The target was vanillate O-demethylase oxidoreductase VanB from Lysobacter lacus, possibly just one domain of it. Its site was a helical stretch mixing charged and hydrophobic side chains, flanked by loops, and the binder was an 88-residue minibinder. All structures and outcomes here were computed, and no affinity was measured.

Target sequence: MQATTDAIERSIVINAPRERVWRALTDTTEFGTWFGAKLQGQSFTAGQRVRGPITSCGHEHIDFDVVVERIEPQTVLAYRWHPYPVDPSVDYSAETPTLVTFTLSEAPDGATRVTVVESGFEQVPPARRLEAFRMNDRGWAAQLDCLARHVEHA

Starting binder: SRAEEVRERAREELIEAYREKYGEDASEEEESEDPDVISLKELLDIIDELFDHYLEELGDDVTDENLEKIVRRLLRPGFYMLAFFPPR

Predicted structure:
Amino acid sequence: MQATTDAIERSIVINAPRERVWRALTDTTEFGTWFGAKLQGQSFTAGQRVRGPITSCGHEHIDFDVVVERIEPQTVLAYRWHPYPVDPSVDYSAETPTLVTFTLSEAPDGATRVTVVESGFEQVPPARRLEAFRMNDRGWAAQLDCLARHVEHA
Amino acid sequence: SRAEEVRERAREELIEAYREKYGEDASEEEESEDPDVISLKELLDIIDELFDHYLEELGDDVTDENLEKIVRRLLRPGFYMLAFFPPR
């Protein structure tokens, strides 16, 4: 990426083995618990749409709504969605989605590094691009903390 | 300036909401000691960046009316951001 607002990249080290972290990312009930969405009964499978209402306070008018692009066991989960979809009067499905990619790698002492990259913000309409970038950038930092707390205290 | 007054109004609404959620002693200029929660400083830094961007979009069209639209435009992402984080 060549511009400072083209992609978000955030990382965290979680004190848990890779397979435990992977389950938290890919079991839709667990994902929904730490992320704040009702997703149970669905599967993260390449090509599948996964959708459910956001459950966190202040965001109840927003759906989690993704199409899974790639899943490589214990290594990569990638999906497409529309960042910062806060206006209920707008049909965001007409926009080009961004790509969210979670990657797991080894960290010292048996821990797991989770890196999330969200890319494609240059395809977000200019009128909302900076808002979407800043909100999702800080949002990913917060959500990785939630993931870590979920895994480490569950 | 008028632009600075507009920015401060949006900031004050968010400061009040932040302090209601996390405590009256939050500093506008210092990082929070709690790493699990966005600091008031970090929230306001993001809001200031958005303000500068919206002002640049206006170019020469900096009128009282357009500045008032910026206040309303700033509050949505500010409250959205604040809602990301649980209460302590």
């Amino acid at each position: 990426m060549q511009a400072t607002t083209d992609a978000i990249e955030r990382s965290i080290v979680i004190n848990a083995p890779r397979e435990r972290v992977w389950r938290a990312l890919t079991d839709t009930t667990e994902f929904g618990t730490w992320f704040g969405a009702k997703l149970q009964g669905q599967s993260f499978t390449a090509g599948q749409r996964v959708r459910g209402p956001i459950t966190s306070c202040g965001h109840e008018h927003i759906d989690f709504d993704v199409v899974v692009e790639r899943i490589e066991p214990q290594t990569v989960l990638a999906y497409r969605w529309h960042p910062y979809p806060v206006d209920p009067s707008v049909d965001y499905s007409a926009e080009t989605p961004t790509l969210v990619t979670f990657t797991l790698s080894e960290a010292p002492d048996g821990a797991t590094r989770v890196t999330v990259v969200e890319s494609g913000f240059e395809q977000v309409p200019p009128a909302r691009r900076l808002e979407a970038f800043r909100m999702n950038d800080r949002g990913w930092a917060a959500q990785l903390d939630c993931l870590a707390r979920h895994v480490e205290h569950a | 300036s008028r632009a600075e007054e507009v920015r401060e109004r949006a900031r004050e609404e968010l400061i009040e909401a932040y302090r209601e959620k996390y405590g009256e002693d939050a500093s506008e200029e210092e990082e929070s000691e709690d790493p699990d929660v966005i600091s008031l400083k970090e929230l306001l830094d993001i809001i200031d960046e958005l303000f500068d961007h919206y002002l640049e979009e206006l170019g020469d069209d900096v009128t009282d009316e357009n500045l008032e639209k910026i206040v309303r435009r700033l509050l949505r992402p500010g409250f959205y951001m604040l809602a990301f984080f649980p209460p302590r």

The binder's second helix lay along target Leu130, Glu131, Arg134 and Arg138. Its third helix covered target Met135 and reached the loops around His59 and Tyr84. Each round tested a swap on the parent sequence, meaning the best design up to that point.

Round 1 was His53Glu, and predicted affinity improved. Position 53, on the second helix, packed against target Leu130 both before and after. Binder Glu49 also gained contact with Leu130, while binder Arg76 lost its salt bridge to target Asp87. An extra acid may have suited this arginine-rich region, but the contacts gave no clear explanation. Glu53 joined the parent sequence.

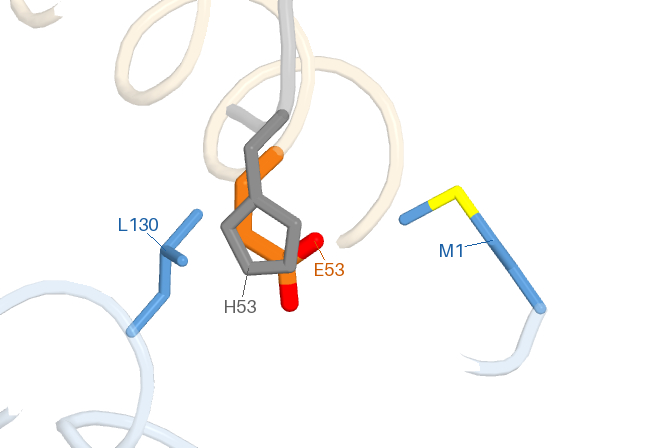
His53Glu near target Leu130 and Met1, with the old side chain gray, the new one orange and target residues blue. Throughout, dashed lines are the polar contacts of just the one model drawn; some don't hold up in repeat predictions, and the text doesn't count them.

What Glu49Asp did in round 2 was sharply reduce predicted binding. On the second helix, Glu49 had touched target Leu130 and formed a salt bridge with Arg134, but the variant could not be placed reliably. Aspartate keeps the charge and is one methylene shorter, so reach probably mattered. Glu49 stayed.

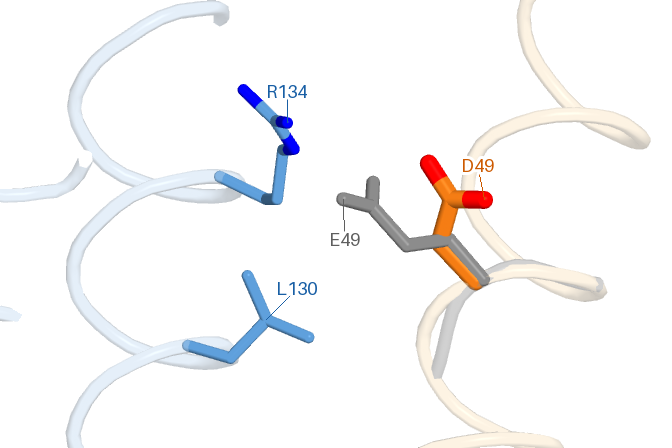
Glu49Asp laid onto the earlier pose, beside target Leu130 and Arg134.

Round 3 tried Glu42Asp, and its modelled hold was far looser than the parent's. Glu42, earlier on the same helix, had both packed against target Arg138 and paired with its charge. The shorter acid gave no dependable pose, suggesting that negative charge alone was insufficient. The swap was dropped.

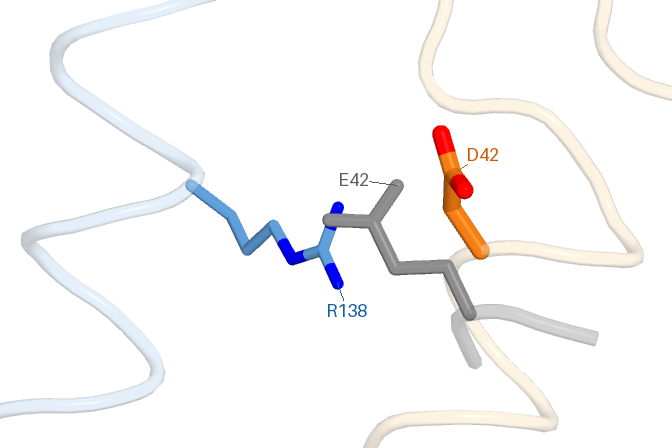
Glu42Asp beside target Arg138.

In round 4, Met81Trp showed much poorer predicted binding. Met81, on the third helix, had rested against target Met135, and the variant's placement was uncertain. A rigid indole may not have fitted where a flexible methionine did, so Met81 remained.

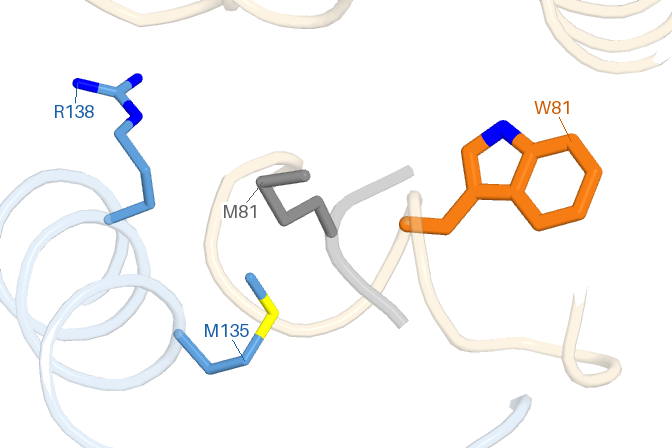
Met81Trp laid onto the earlier pose, with target Met135 and Arg138.

With Ala83Leu in round 5, computed binding strength shrank greatly. Ala83, near the end of the third helix, had sat against target His59. No trustworthy pose emerged with leucine, whose branched, greasy side chain may have been awkward beside that loop. It was discarded.

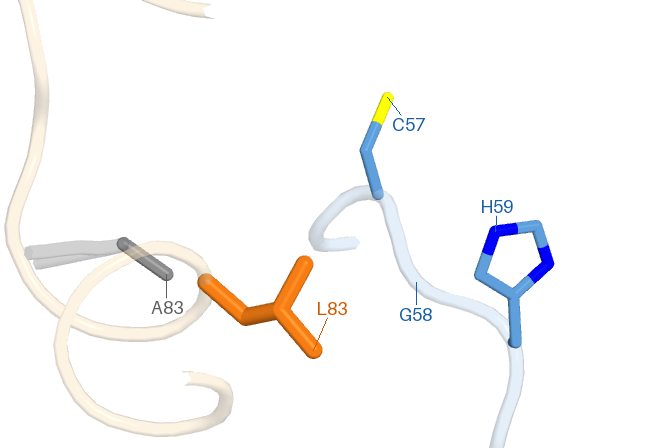
Ala83Leu by target Cys57, Gly58 and His59.

Round 6 brought Glu42Tyr, which severely compromised predicted affinity. Tyrosine can stack on an arginine, but it cannot replace the glutamate's salt bridge to target Arg138, and the complex had no convincing arrangement. Together with the aspartate result, this suggested a need for both length and charge. Glu42 stayed.

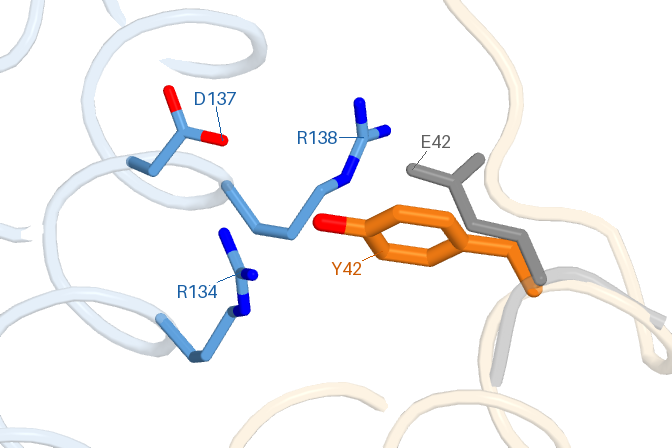
Glu42Tyr laid onto the earlier pose, near target Arg134, Asp137 and Arg138.

Round 7's Pro77Phe greatly boosted predicted binding. Proline, in the third helix, had touched only target Met135. Phenylalanine packed against target Tyr84, Glu131, Arg134 and Met135, and its backbone hydrogen-bonded to Tyr84. The ring probably filled space that proline had left open, and unlike proline, the new residue had a backbone NH available.

Elsewhere, binder Pro35 gained a backbone hydrogen bond to target Arg138, and binder Asp34 paired with target Arg149 while also nearing the like-charged Asp145. Binder Ile38, Glu49 and Leu50 lost some packing. Phe77 was carried forward.

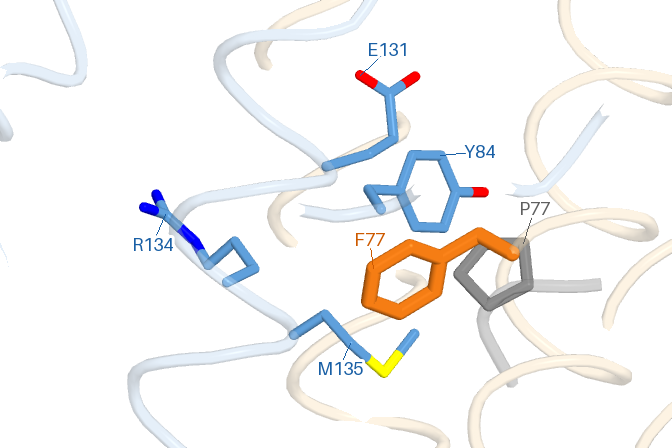
Pro77Phe among target Tyr84, Glu131, Arg134 and Met135.

Round 8 tested Asp36Ser, whose modelled hold was about as firm as the parent's. In a binder loop, Asp36 had formed a salt bridge with target Arg149 while sitting against target Asp145. Serine hydrogen-bonded to Arg149 instead, so losing an attraction and a repulsion together may have evened out. The parent kept Asp36.

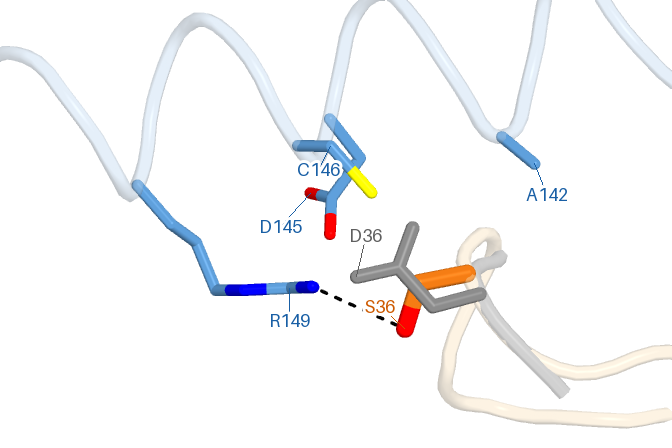
Asp36Ser near target Ala142, Asp145, Cys146 and Arg149.

Phe77Ala, in round 9, showed poorer predicted binding. Alanine only grazed target Tyr84 and Met135, the pose shifted, and binder Pro35 lost its hydrogen bond to target Arg138. Alanine also has a backbone NH, so the ring itself seemed to matter. Phe77 was retained.

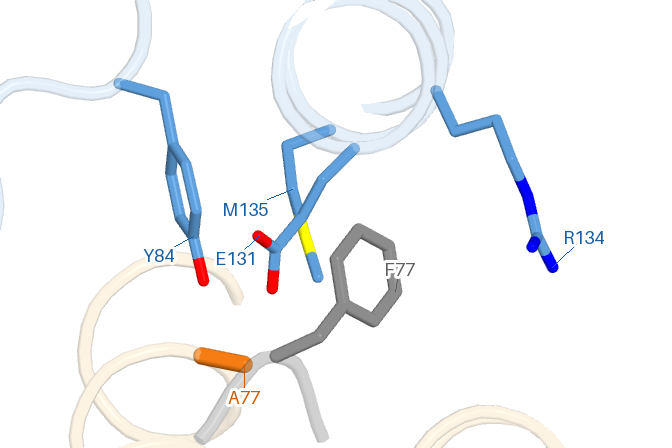
Phe77Ala with target Tyr84, Glu131, Arg134 and Met135.

For Tyr80Ile in round 10, computed binding strength grew. On the third helix, Tyr80 had contacted target His59, Ile62, Tyr84, Val86 and Met135, with a backbone hydrogen bond to His59. Isoleucine touched just Glu60, Val86 and Met135. Binder Glu49 and Leu50 recovered their packing on target Leu130 and Glu131, binder Ala83 met target Cys57, and binder Asp34 lost its charged contacts. Removing a bulky ring near Phe77 may have let the binder settle better. Ile80 entered the parent sequence.

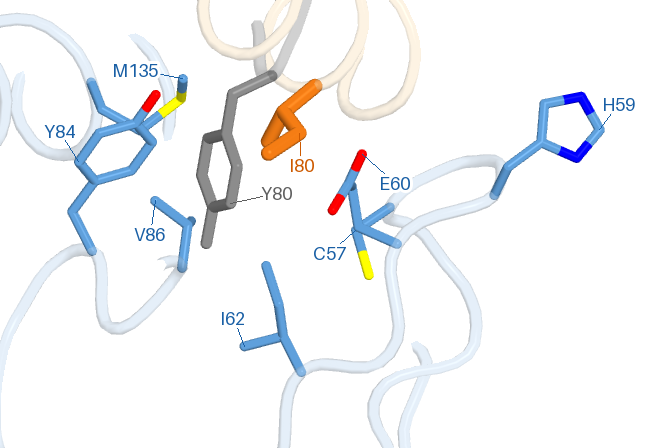
Tyr80Ile amid target Cys57, His59, Glu60, Ile62, Tyr84, Val86 and Met135.

Round 11 was Glu42Arg, and predicted affinity was heavily compromised. The pairing with target Arg138 disappeared, and the arginine bridged to target Asp145 in a shifted pose. Binder Pro35 and Phe77 lost their backbone hydrogen bonds. The new salt bridge apparently could not make up for losing the long acid that suited Arg138, so Glu42 remained.

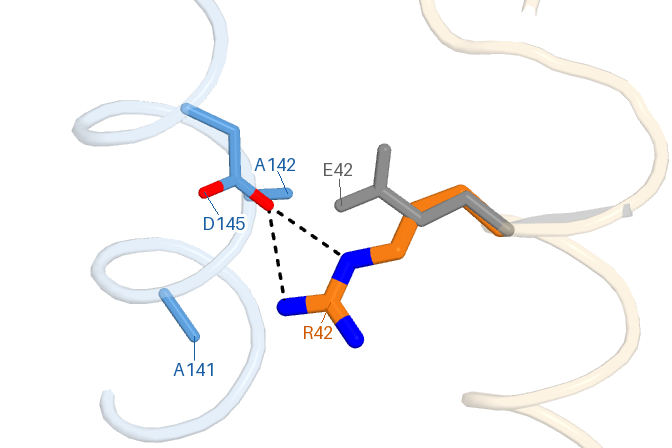
Glu42Arg by target Ala141, Ala142 and Asp145, with the old binder laid onto the new pose.

Phe84Ile, in round 12, basically left predicted binding as it was. Binder Phe84, at the end of the third helix, had packed on target Met135 and Gly139. Isoleucine only brushed those and their neighbors, suggesting that this ring contributed little. The parent was unchanged.

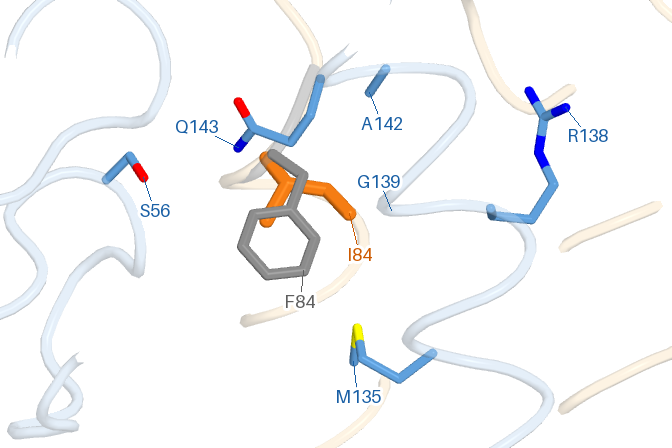
Phe84Ile near target Ser56, Met135, Arg138, Gly139, Ala142 and Gln143.

In round 13, Leu50Arg had a far looser modelled hold than the parent. Leu50, on the second helix, had packed against target Leu130 and Glu131. Arginine formed a salt bridge with Glu131, but the pose moved, binder Ile46 came off target Arg134, and binder Glu49 lost both Leu130 and Arg134. Hydrophobic packing here probably helped seat the helix, and Leu50 stayed.

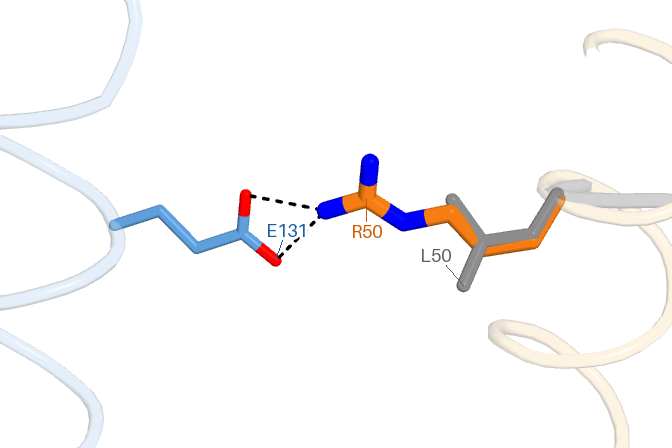
Leu50Arg at target Glu131, with the old binder laid onto the new pose.

Round 14's Ala83Asn showed essentially unchanged predicted binding. Alanine had packed on target Cys57, whereas asparagine only skimmed Ser56. Since asparagine is also larger than alanine, the earlier leucine result probably reflected more than size, perhaps shape, polarity or the different parent. Ala83 was kept.

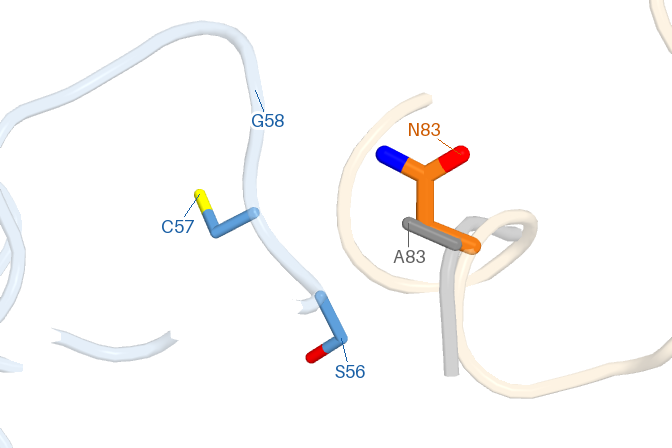
Ala83Asn beside target Ser56, Cys57 and Gly58.

With Phe84Tyr in round 15, computed binding strength persisted. The ring still lay on target Met135 and Gly139, and the hydroxyl found no hydrogen-bond partner on the target. The backbone hydrogen bonds from binder Pro35 and Phe77 vanished without evident cost. The swap was not adopted.

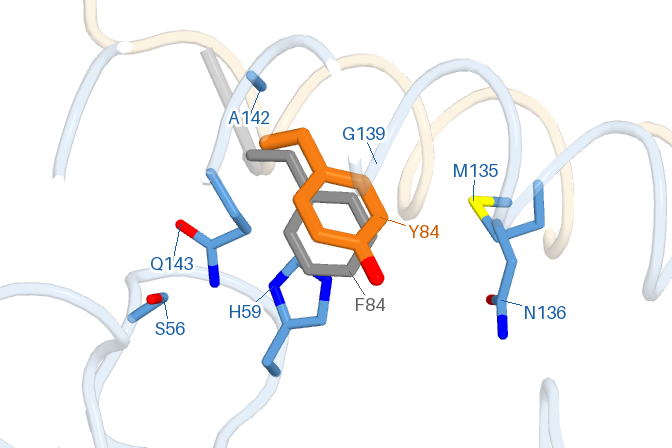
Phe84Tyr near target Ser56, His59, Met135, Asn136, Gly139, Ala142 and Gln143.

Round 16 repeated Phe77Ala, now with Ile80 present, and predicted affinity was compromised. Alanine kept contact with target Met135 but lost Tyr84, Glu131 and Arg134. The ring's broad packing therefore seemed valuable in both backgrounds, and Phe77 stayed.

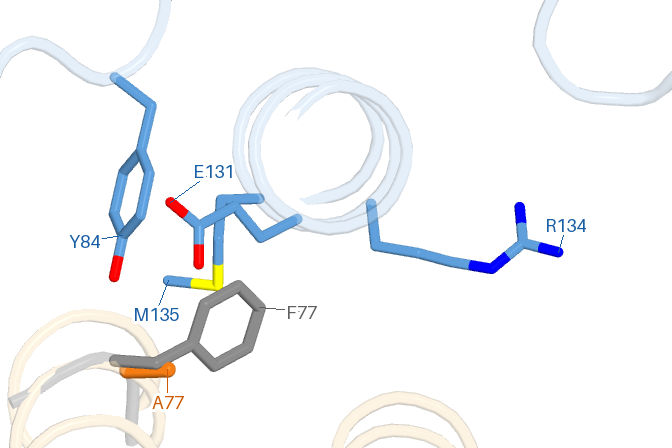
Phe77Ala against target Tyr84, Glu131, Arg134 and Met135.

What Ile80Gly did in round 17 was leave predicted binding about level. The packing on target Glu60, Val86 and Met135 went, but glycine's backbone hydrogen-bonded to His59, and binder Ala83 and Phe84 met target Gly58 and His59. This suggested that round 10 owed more to removing tyrosine than to isoleucine's own contacts. The parent kept Ile80.

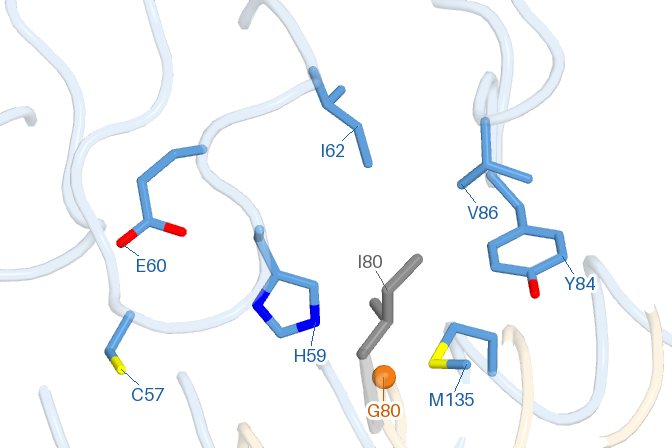
Ile80Gly with target Cys57, His59, Glu60, Ile62, Tyr84, Val86 and Met135.

Round 18 tried Ile38Leu, and the modelled hold was neither clearly firmer nor looser. Ile38, in the loop before the second helix, had packed on target Arg138, which leucine scarcely reached. That contact seemed dispensable, and the parent stood.

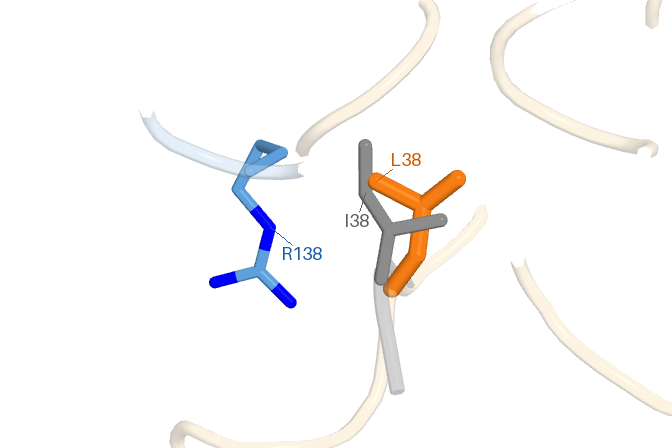
Ile38Leu beside target Arg138.

The best design overall was His53Glu + Pro77Phe + Tyr80Ile. It had a confidently modelled interface and far better predicted binding than the start, with Pro77Phe giving the largest step.

Final binder: SRAEEVRERAREELIEAYREKYGEDASEEEESEDPDVISLKELLDIIDELFDEYLEELGDDVTDENLEKIVRRLLRFGFIMLAFFPPR

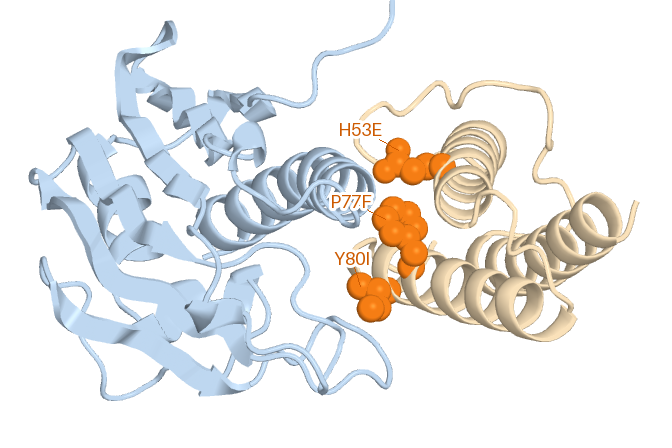
The final complex, with the target pale blue, the binder pale orange and side chains changed from the start as orange spheres.

For this target, the predictions favored a large aromatic at binder position 77, packed among target Tyr84, Glu131, Arg134 and Met135. They also favored glutamates at binder 42 and 49, long enough to reach target Arg138 and Arg134, leucine at 50 against target Leu130, and flexible methionine at 81 against target Met135. Glutamate was preferred over histidine at 53, and a smaller residue over tyrosine at 80. Binder Tyr54 and Arg73 made polar contacts with target Glu131 but were never varied, while binder 36, 38 and 84 tolerated the swaps tried.

The predictions argued against shortening the acids at 42 and 49, tyrosine or arginine at 42, arginine at 50, alanine or proline at 77, tryptophan at 81 and leucine at 83. They gave no reward for a new salt bridge that came with a shifted pose and the loss of established contacts.